User: Which surface of this Micrococcales DUF1579 domain-containing protein does my antibody Fv cover?

Target: MSVVDHLSPMRGQWHGTNRLRLMPTDDYQASTATAAIAVTAVRFVSIAYTWSDGDAPQDGLILVGGDADSASGVWQDSWHTGPTWMTFSGGIGQDDVLRLTGSYPAESGPDWGWHIHIRPQDATITMHNLVPGQEPYQVVELALESVG

Starting Fv: VH: QVQLQESGPGLVKPSETLSLTCTVSGGSISDALYYWGWIRQPPGKGLEWIGSIFFDGTTHYNPSLKSRVTISVDTSKNQFSLKMNSMTAADTAVYYCARLAQFFSLGIFTGDGGAIDYWGQGTLVTVSS VL: QSALTQPPSVSGAPGQRVAISCTGSSASSGSSSSVHWYQQLPRTAPKLLIYGNNRRPSGVPDRFSGSQSGTSASLVITGLQPEDEADYFCQSNDSSRKVIVFGTGTKVTVL

A model of the two together, with the target as the first chain:
Amino acid sequence: MSVVDHLSPMRGQWHGTNRLRLMPTDDYQASTATAAIAVTAVRFVSIAYTWSDGDAPQDGLILVGGDADSASGVWQDSWHTGPTWMTFSGGIGQDDVLRLTGSYPAESGPDWGWHIHIRPQDATITMHNLVPGQEPYQVVELALESVG
Amino acid sequence: QVQLQESGPGLVKPSETLSLTCTVSGGSISDALYYWGWIRQPPGKGLEWIGSIFFDGTTHYNPSLKSRVTISVDTSKNQFSLKMNSMTAADTAVYYCARLAQFFSLGIFTGDGGAIDYWGQGTLVTVSS
Amino acid sequence: QSALTQPPSVSGAPGQRVAISCTGSSASSGSSSSVHWYQQLPRTAPKLLIYGNNRRPSGVPDRFSGSQSGTSASLVITGLQPEDEADYFCQSNDSSRKVIVFGTGTKVTVL
């Protein structure tokens, strides 16, 4: 099964809520979100979304493609990634969750991990930080509802 | 609840070496989310970062102090330490140990994430003959 | 290492709004950096008030807010209370040189 086929239920226009925390012990801060999810270049799904950091508008793009056991993607977000992007690889699990895995350099020590989980069955995208030697913790939840 | 406590002498003679230890309780110094730092504040003045250490021994120092500062960590005692050589009257200050939390989570640097989420109570060090 | 520039003092009556600027040059290093803010009550250690430009730790009242634009950051206190009388410091990190820089400090006086 291709990633395009797997994510087909998510195509369209969405509204919802973005929840963000930076520390594992913080409460989430919520903001209104939108998303436009489409097939582009035949074999890719683009997830273009908005959220806000307080009153400051933010947006991002996830572009993902490939097959159930060989998915790949990129991610750029005006707040999280600044002037660059992250690259990811992953696949679709038996639970139908698309899991994308990336890493980034820490200021010191080993690289940290960043995982993006895309759940087409409930139109939810979560992002998780992996600090070496600790359990991963969720940083972002983007929960979407169809505009109708 | 994480607590940081400075220990060491309150009086140091000119030209001698300051040695301070910070004991961490209620948390682990070996936590990769955190750096451990020393900050000082002369009486009635602002804050000056001295340096920071990660639990693997990696250090960063204020360039203006680097030639006379050493920060070390002892993970088995859950402690980190400051040594500062060649003390002068200008070094009289309250010295704080601190935990610096890395909140910038993504390796895509629009800035680093070191915010001080816990401070020690501070210890006054007077340099006087 | 240059300190970030803050006004030496600001004042306001209870209930009013005060703003504290923090200007300096993470831009001179070619990178942008998060700004953090600390409150220091008299004869106490500083306390984290705002991190990551605009994030409030649990327990910090929502009358405190932060923002950042370009090389300048701002801490705003609305509904000023007598207990807000303190020194306030900003902090920025220069990740390219691996240094931490504090602001010069601002004394807030409640009239």

Advisor: It covers strands and loops rich in hydrophobic side chains, including target Leu22, Met23, Trp75 and Trp112, along with the polar Asp26, Asp53, Glu107 and Ser108. All structures and binding effects here are predictions, not experimental findings. Numbering is sequential along each chain; antibody residues are marked heavy or light, and the rest are the target's.

User: What happens with heavy Ala32 to Lys plus light Arg55 to Met?

Advisor: This candidate ranks far lower than the parent sequence, meaning the best design so far. No reliable binding arrangement emerges. Methionine cannot keep light Arg55's salt bridge to Asp53, and lysine adds bulk and charge near Trp112 and Val131, so either substitution could be responsible.

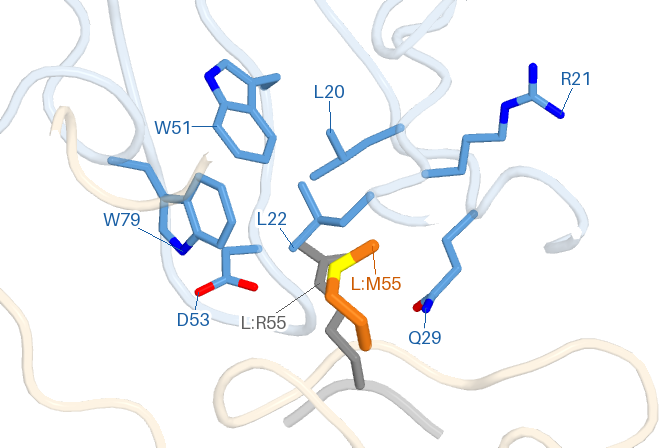
Light Arg55 to Met near target Leu20 and Asp53, with the old side chain gray, the new one orange and target residues blue. Each close-up shows one of several predicted models, with close polar atoms joined by dashes; the text counts only contacts that most of the models share.

User: And light Arg55 to Tyr alone?

Advisor: Predicted affinity is about unchanged. Tyrosine trades the Asp53 salt bridge for a hydrogen bond, keeps touching Leu20 and adds Leu22 and Gln29. The broader packing may offset the lost charge.

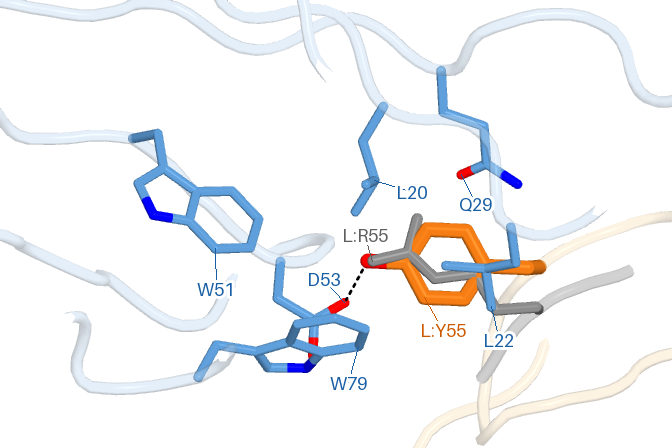
Light Arg55 to Tyr, with target Leu20, Leu22, Gln29 and Asp53.

User: What about heavy Leu106 to Asn?

Advisor: It ranks about level. In CDR-H3, leucine lies against Trp75 and His80 and hydrogen-bonds to Tyr104 through its backbone, whereas asparagine only grazes Trp79. New contacts may compensate: heavy Phe104 meets His80, and light Lys98 forms a salt bridge with Glu107.

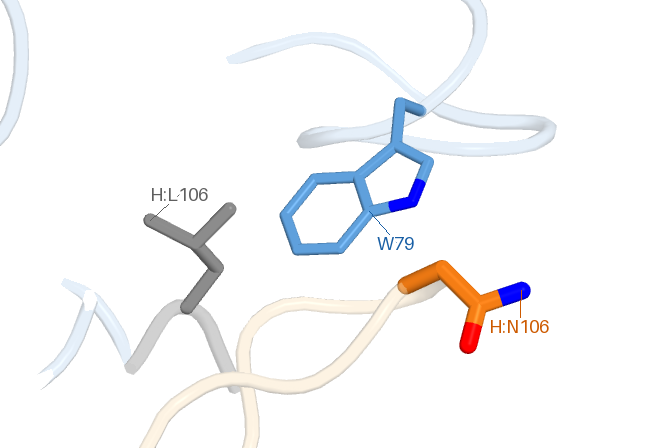
Heavy Leu106 to Asn near target Trp79, with the old binder overlaid on the new pose.

User: Heavy His60 to Tyr?

Advisor: This is a predicted gain, and it enters the parent sequence. The CDR-H2 histidine hardly reaches Ser108, while tyrosine hydrogen-bonds to it, probably thanks to its greater length. Heavy Phe104 also settles against Trp75 and His80.

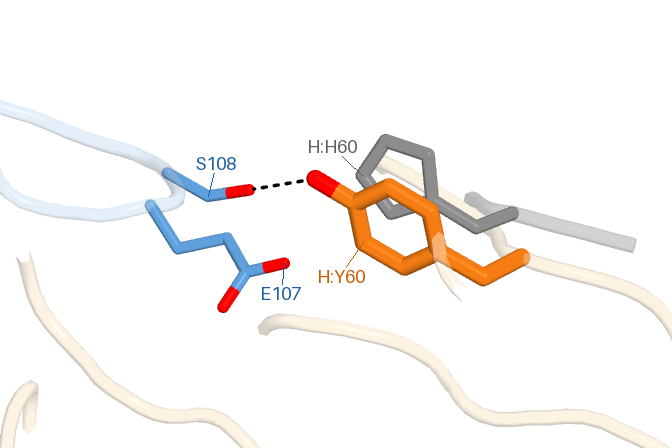
Heavy His60 to Tyr beside target Glu107 and Ser108.

User: How about light Arg56 to Ile with light Ser95 to Asn?

Advisor: The ranking hardly moves, and neither is kept. Both sites are peripheral: light position 56 brushes Gln29 either way, and the asparagine just reaches Glu107, where serine has no stable contact. Heavy Gly113 loses a backbone hydrogen bond to Glu107.

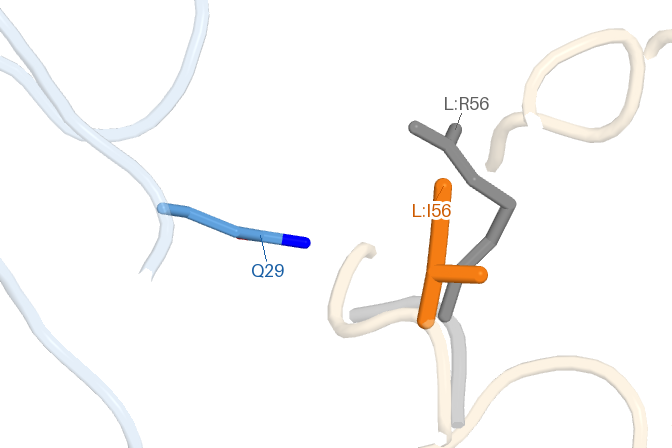
Light Arg56 to Ile beside target Gln29.

User: What does heavy Asp31 to Ser do?

Advisor: Expected affinity stays similar. Both residues hydrogen-bond to Gln134, suggesting that the charge is dispensable. Neighboring CDR-H1 residues gain contacts with Pro132 and Gln134, while heavy Tyr35 loses its packing against Glu107.

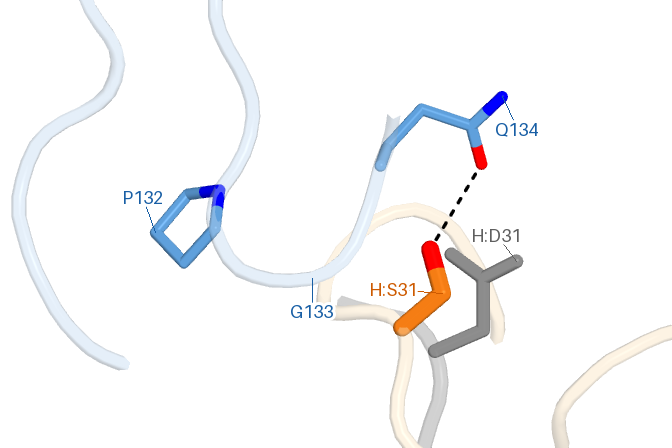
Heavy Asp31 to Ser, with target Pro132 and Gln134.

User: Heavy Ala101 to Gln together with heavy Gly107 to Val?

Advisor: By the model, this is about as likely to bind as the parent sequence, which stays. Heavy position 101 touches Met23 either way. Unlike the loosely engaged glycine, valine meets Met86 and Tyr104 and makes a backbone hydrogen bond with Thr81. However, heavy Phe104 leaves Trp75, His80 and Trp114, perhaps cancelling the benefit.

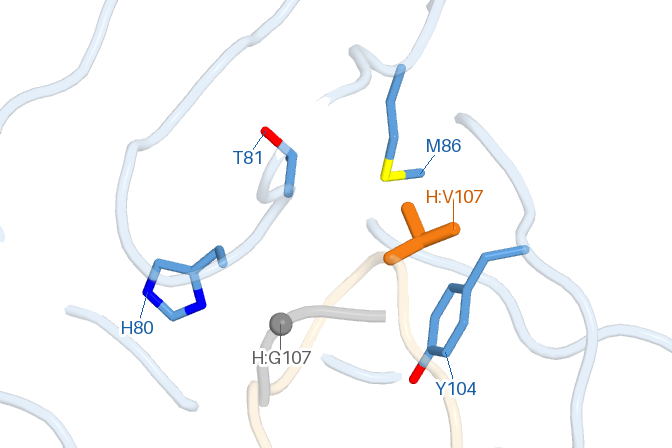
Heavy Gly107 to Val near target Thr81, Met86 and Tyr104, with the old binder overlaid on the new pose.

User: And heavy Phe104 to Pro?

Advisor: This candidate is expected to be a stronger binder and becomes the parent sequence. Phenylalanine contacts Trp75, His80, Tyr104 and Trp114; proline keeps Trp114 and picks up Leu22 and Asn129. Its compact ring restricts the backbone and may help seat CDR-H3, where heavy Gln102 gains a hydrogen bond to the Ser108 backbone.

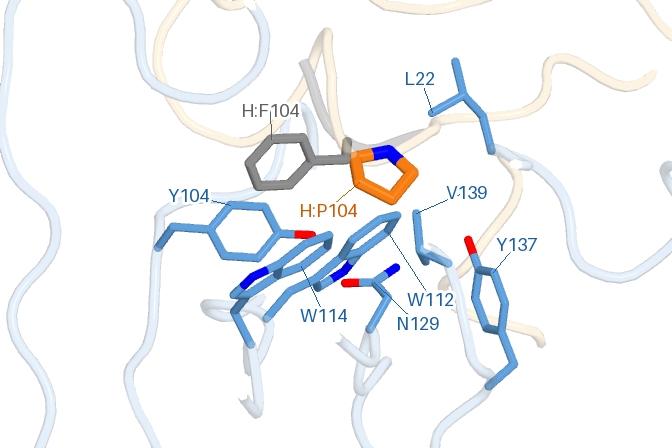
Heavy Phe104 to Pro among target Leu22, Trp114 and Asn129.

User: What about heavy Ile108 to Tyr plus heavy Gly113 to Arg?

Advisor: The pair ranks higher, and both carry forward. Tyrosine rests against Pro83, a common pairing of rings, where isoleucine has no lasting contact. Arginine, like glycine, only skims Glu107. Elsewhere, light Ser31 gains packing with Trp79, while heavy Gln102 loses hydrogen bonds. Neither substitution can be credited alone.

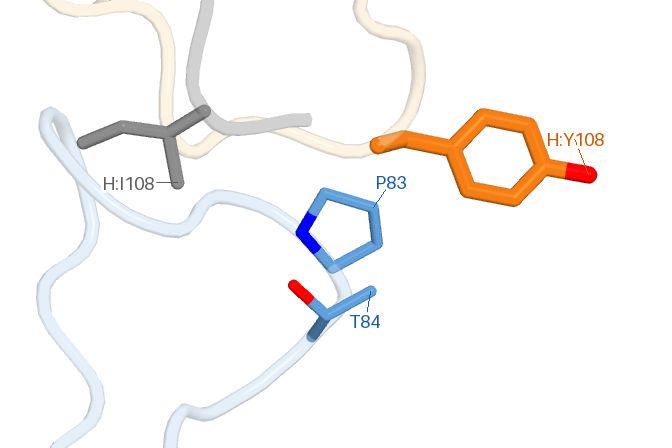
Heavy Ile108 to Tyr near target Pro83 and Thr84, with the old binder overlaid on the new pose.

User: Heavy Leu33 to Met?

Advisor: It is expected to enhance affinity and is retained. Leucine touches Pro24 and Trp112. Methionine gives up Trp112 but spans Met23, Pro24, Val131 and Tyr137, so its flexible, unbranched chain seems to fit this hydrophobic patch better.

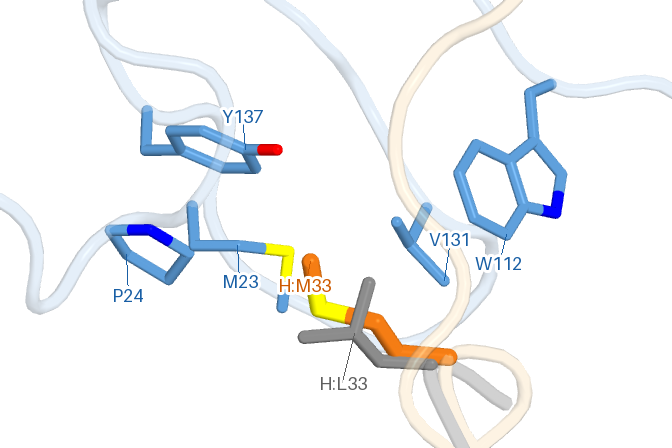
Heavy Leu33 to Met among target Met23, Pro24, Val131 and Tyr137.

User: Suppose we change heavy Tyr60 to His and light Ser31 to Asn?

Advisor: There is no clear predicted change, so the parent sequence stands. Histidine loses tyrosine's packing and hydrogen bond, now with Glu107, while asparagine preserves serine's contacts with Trp79 and His80. A new hydrogen bond from heavy Tyr108 to the Gly82 backbone may compensate, or heavy Tyr60 may matter less in this setting.

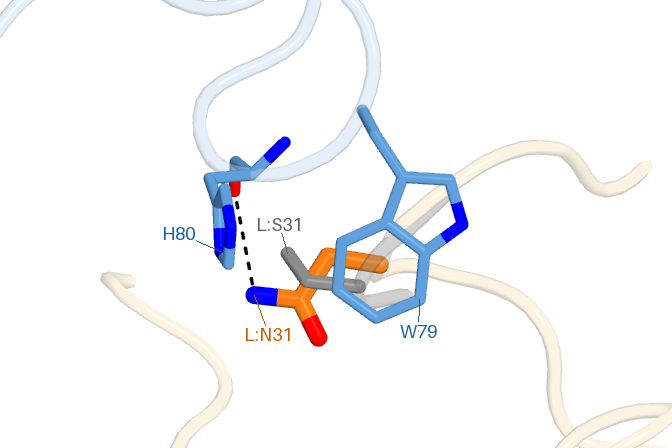
Light Ser31 to Asn beside target Trp79 and His80.

User: What does light Tyr51 to Leu do?

Advisor: It brings a large predicted loss. This framework tyrosine lies against Leu22, Met23 and Asp26 and hydrogen-bonds to that aspartate. Leucine, shorter and without a hydroxyl, scarcely reaches the patch. Heavy Pro104 also loses Leu22 and light Ser31 loses Trp79, suggesting that the tyrosine helps position both chains.

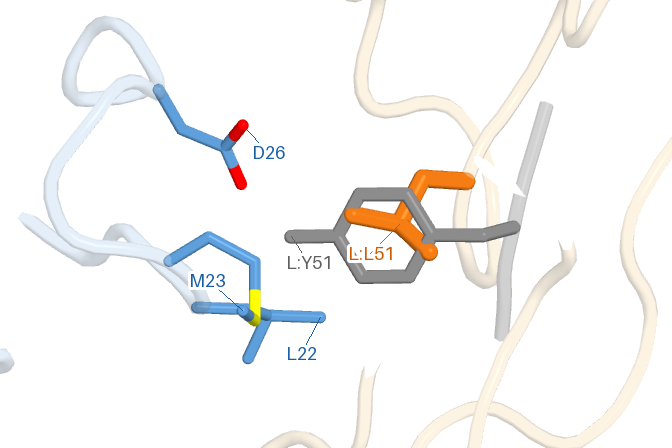
Light Tyr51 to Leu, with target Leu22, Met23 and Asp26.

User: How does light Arg55 to Tyr fare in the current parent sequence?

Advisor: Here it ranks lower. Again a hydrogen bond replaces the Asp53 salt bridge and packing widens, but now heavy Tyr60 loses its hydrogen bond to Glu107 and light Ser31 its packing against His80. These distant losses may explain why a previously neutral substitution has a cost.

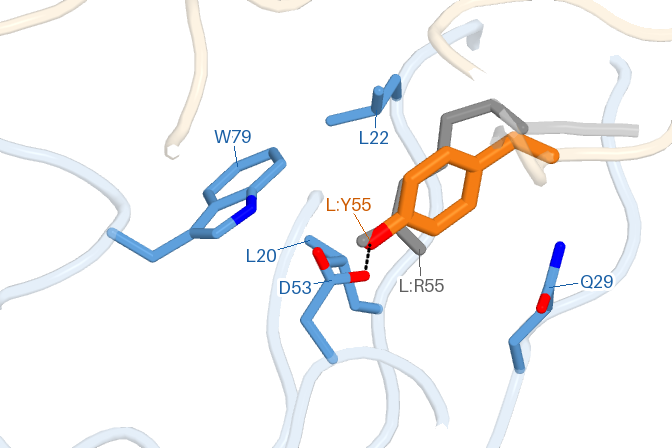
Light Arg55 to Tyr among target Leu20, Gln29, Asp53 and Trp79.

User: Heavy Pro104 to Arg with light Tyr51 to Ala?

Advisor: The model makes this candidate far less likely to bind. Arginine abandons proline's contacts and merely brushes Tyr104 and Trp112, while alanine holds none of tyrosine's. Both a charge in hydrophobic surroundings and a missing ring could hurt, but their effects cannot be separated.

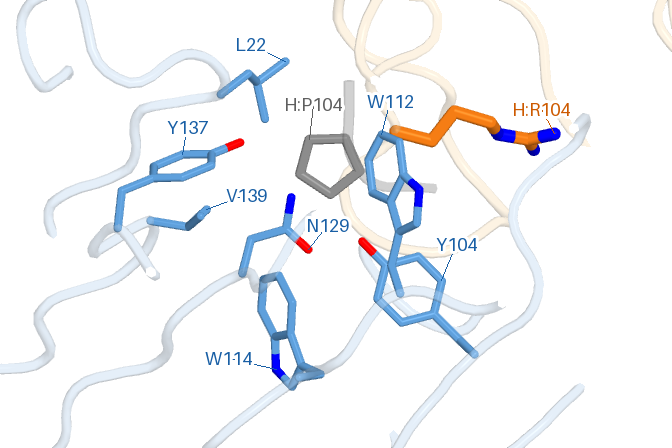
Heavy Pro104 to Arg among target Leu22, Tyr104, Trp112 and Trp114.

User: And heavy Met33 to Leu with heavy Leu106 to Asp?

Advisor: Together they are expected to reduce affinity sharply. Heavy position 33 returns to Pro24 and Trp112, undoing an earlier gain. Heavy Leu106 sits among Trp75, Met86, Tyr104 and Trp114, whereas aspartate lies against Trp79. Since asparagine is tolerated in the starting sequence, any cost here may reflect the charge or the loop's altered fit.

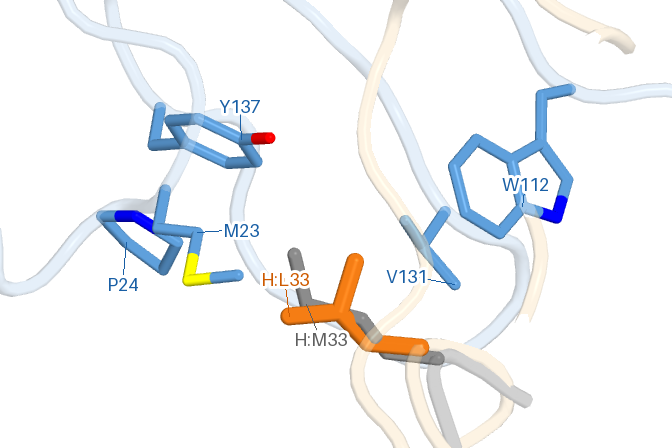
Heavy Met33 to Leu, with target Met23, Pro24, Trp112 and Tyr137.

User: What about light Tyr51 to Met?

Advisor: A much weaker binder is expected. Methionine keeps only a glancing contact with Asp26, losing the hydrogen bond and the packing against Leu22 and Met23, and light Ser31 again leaves Trp79. As with leucine, hydrophobicity alone appears insufficient.

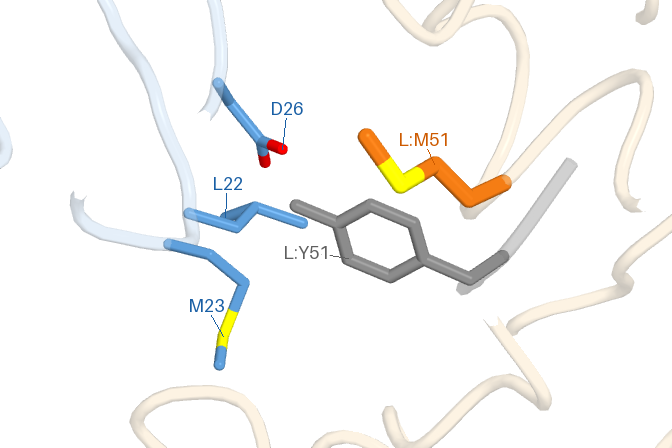
Light Tyr51 to Met beside target Leu22, Met23 and Asp26.

User: Which candidate is best overall?

Advisor: The one combining heavy Leu33 to Met, His60 to Tyr, Phe104 to Pro, Ile108 to Tyr and Gly113 to Arg, with the light chain unchanged. It ranks far above the start, and its interface is predicted with confidence.

Its sequence: VH: QVQLQESGPGLVKPSETLSLTCTVSGGSISDAMYYWGWIRQPPGKGLEWIGSIFFDGTTYYNPSLKSRVTISVDTSKNQFSLKMNSMTAADTAVYYCARLAQFPSLGYFTGDRGAIDYWGQGTLVTVSS VL: QSALTQPPSVSGAPGQRVAISCTGSSASSGSSSSVHWYQQLPRTAPKLLIYGNNRRPSGVPDRFSGSQSGTSASLVITGLQPEDEADYFCQSNDSSRKVIVFGTGTKVTVL

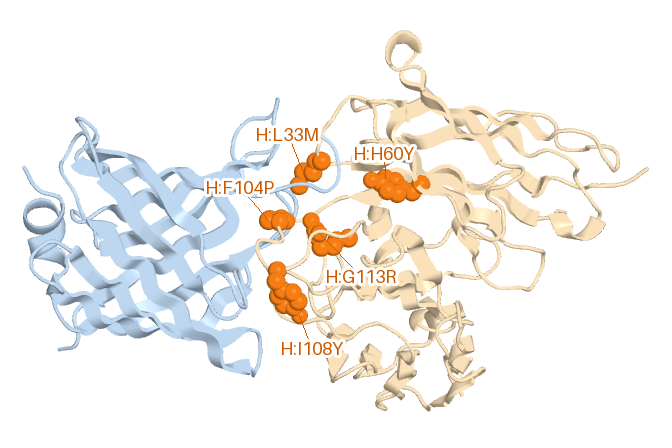
The whole final complex, with the target pale blue, the binder pale orange and side chains that differ from the start as orange spheres.

User: What does this target want from a binder?

Advisor: The predictions favor close packing around target Leu22 and Met23, supplied by light Tyr51, heavy Phe103, a flexible methionine at heavy 33 and a compact proline at heavy 104. Heavy Leu106 suits the adjoining aromatic patch, and heavy Tyr108 and Arg113 are supported only as a pair.

They also favor partners for the target's acids: light Tyr51 for Asp26, light Arg55 for Asp53, and light Lys98 and, less certainly, heavy Tyr60 for Glu107. Heavy Phe103 and light Lys98 are supported by modelled contacts alone. The predictions most clearly discourage replacing light Tyr51 with a nonaromatic side chain. They also argue against removing the charge at light 55 and, from paired substitutions only, against adding one at heavy 104 or 106.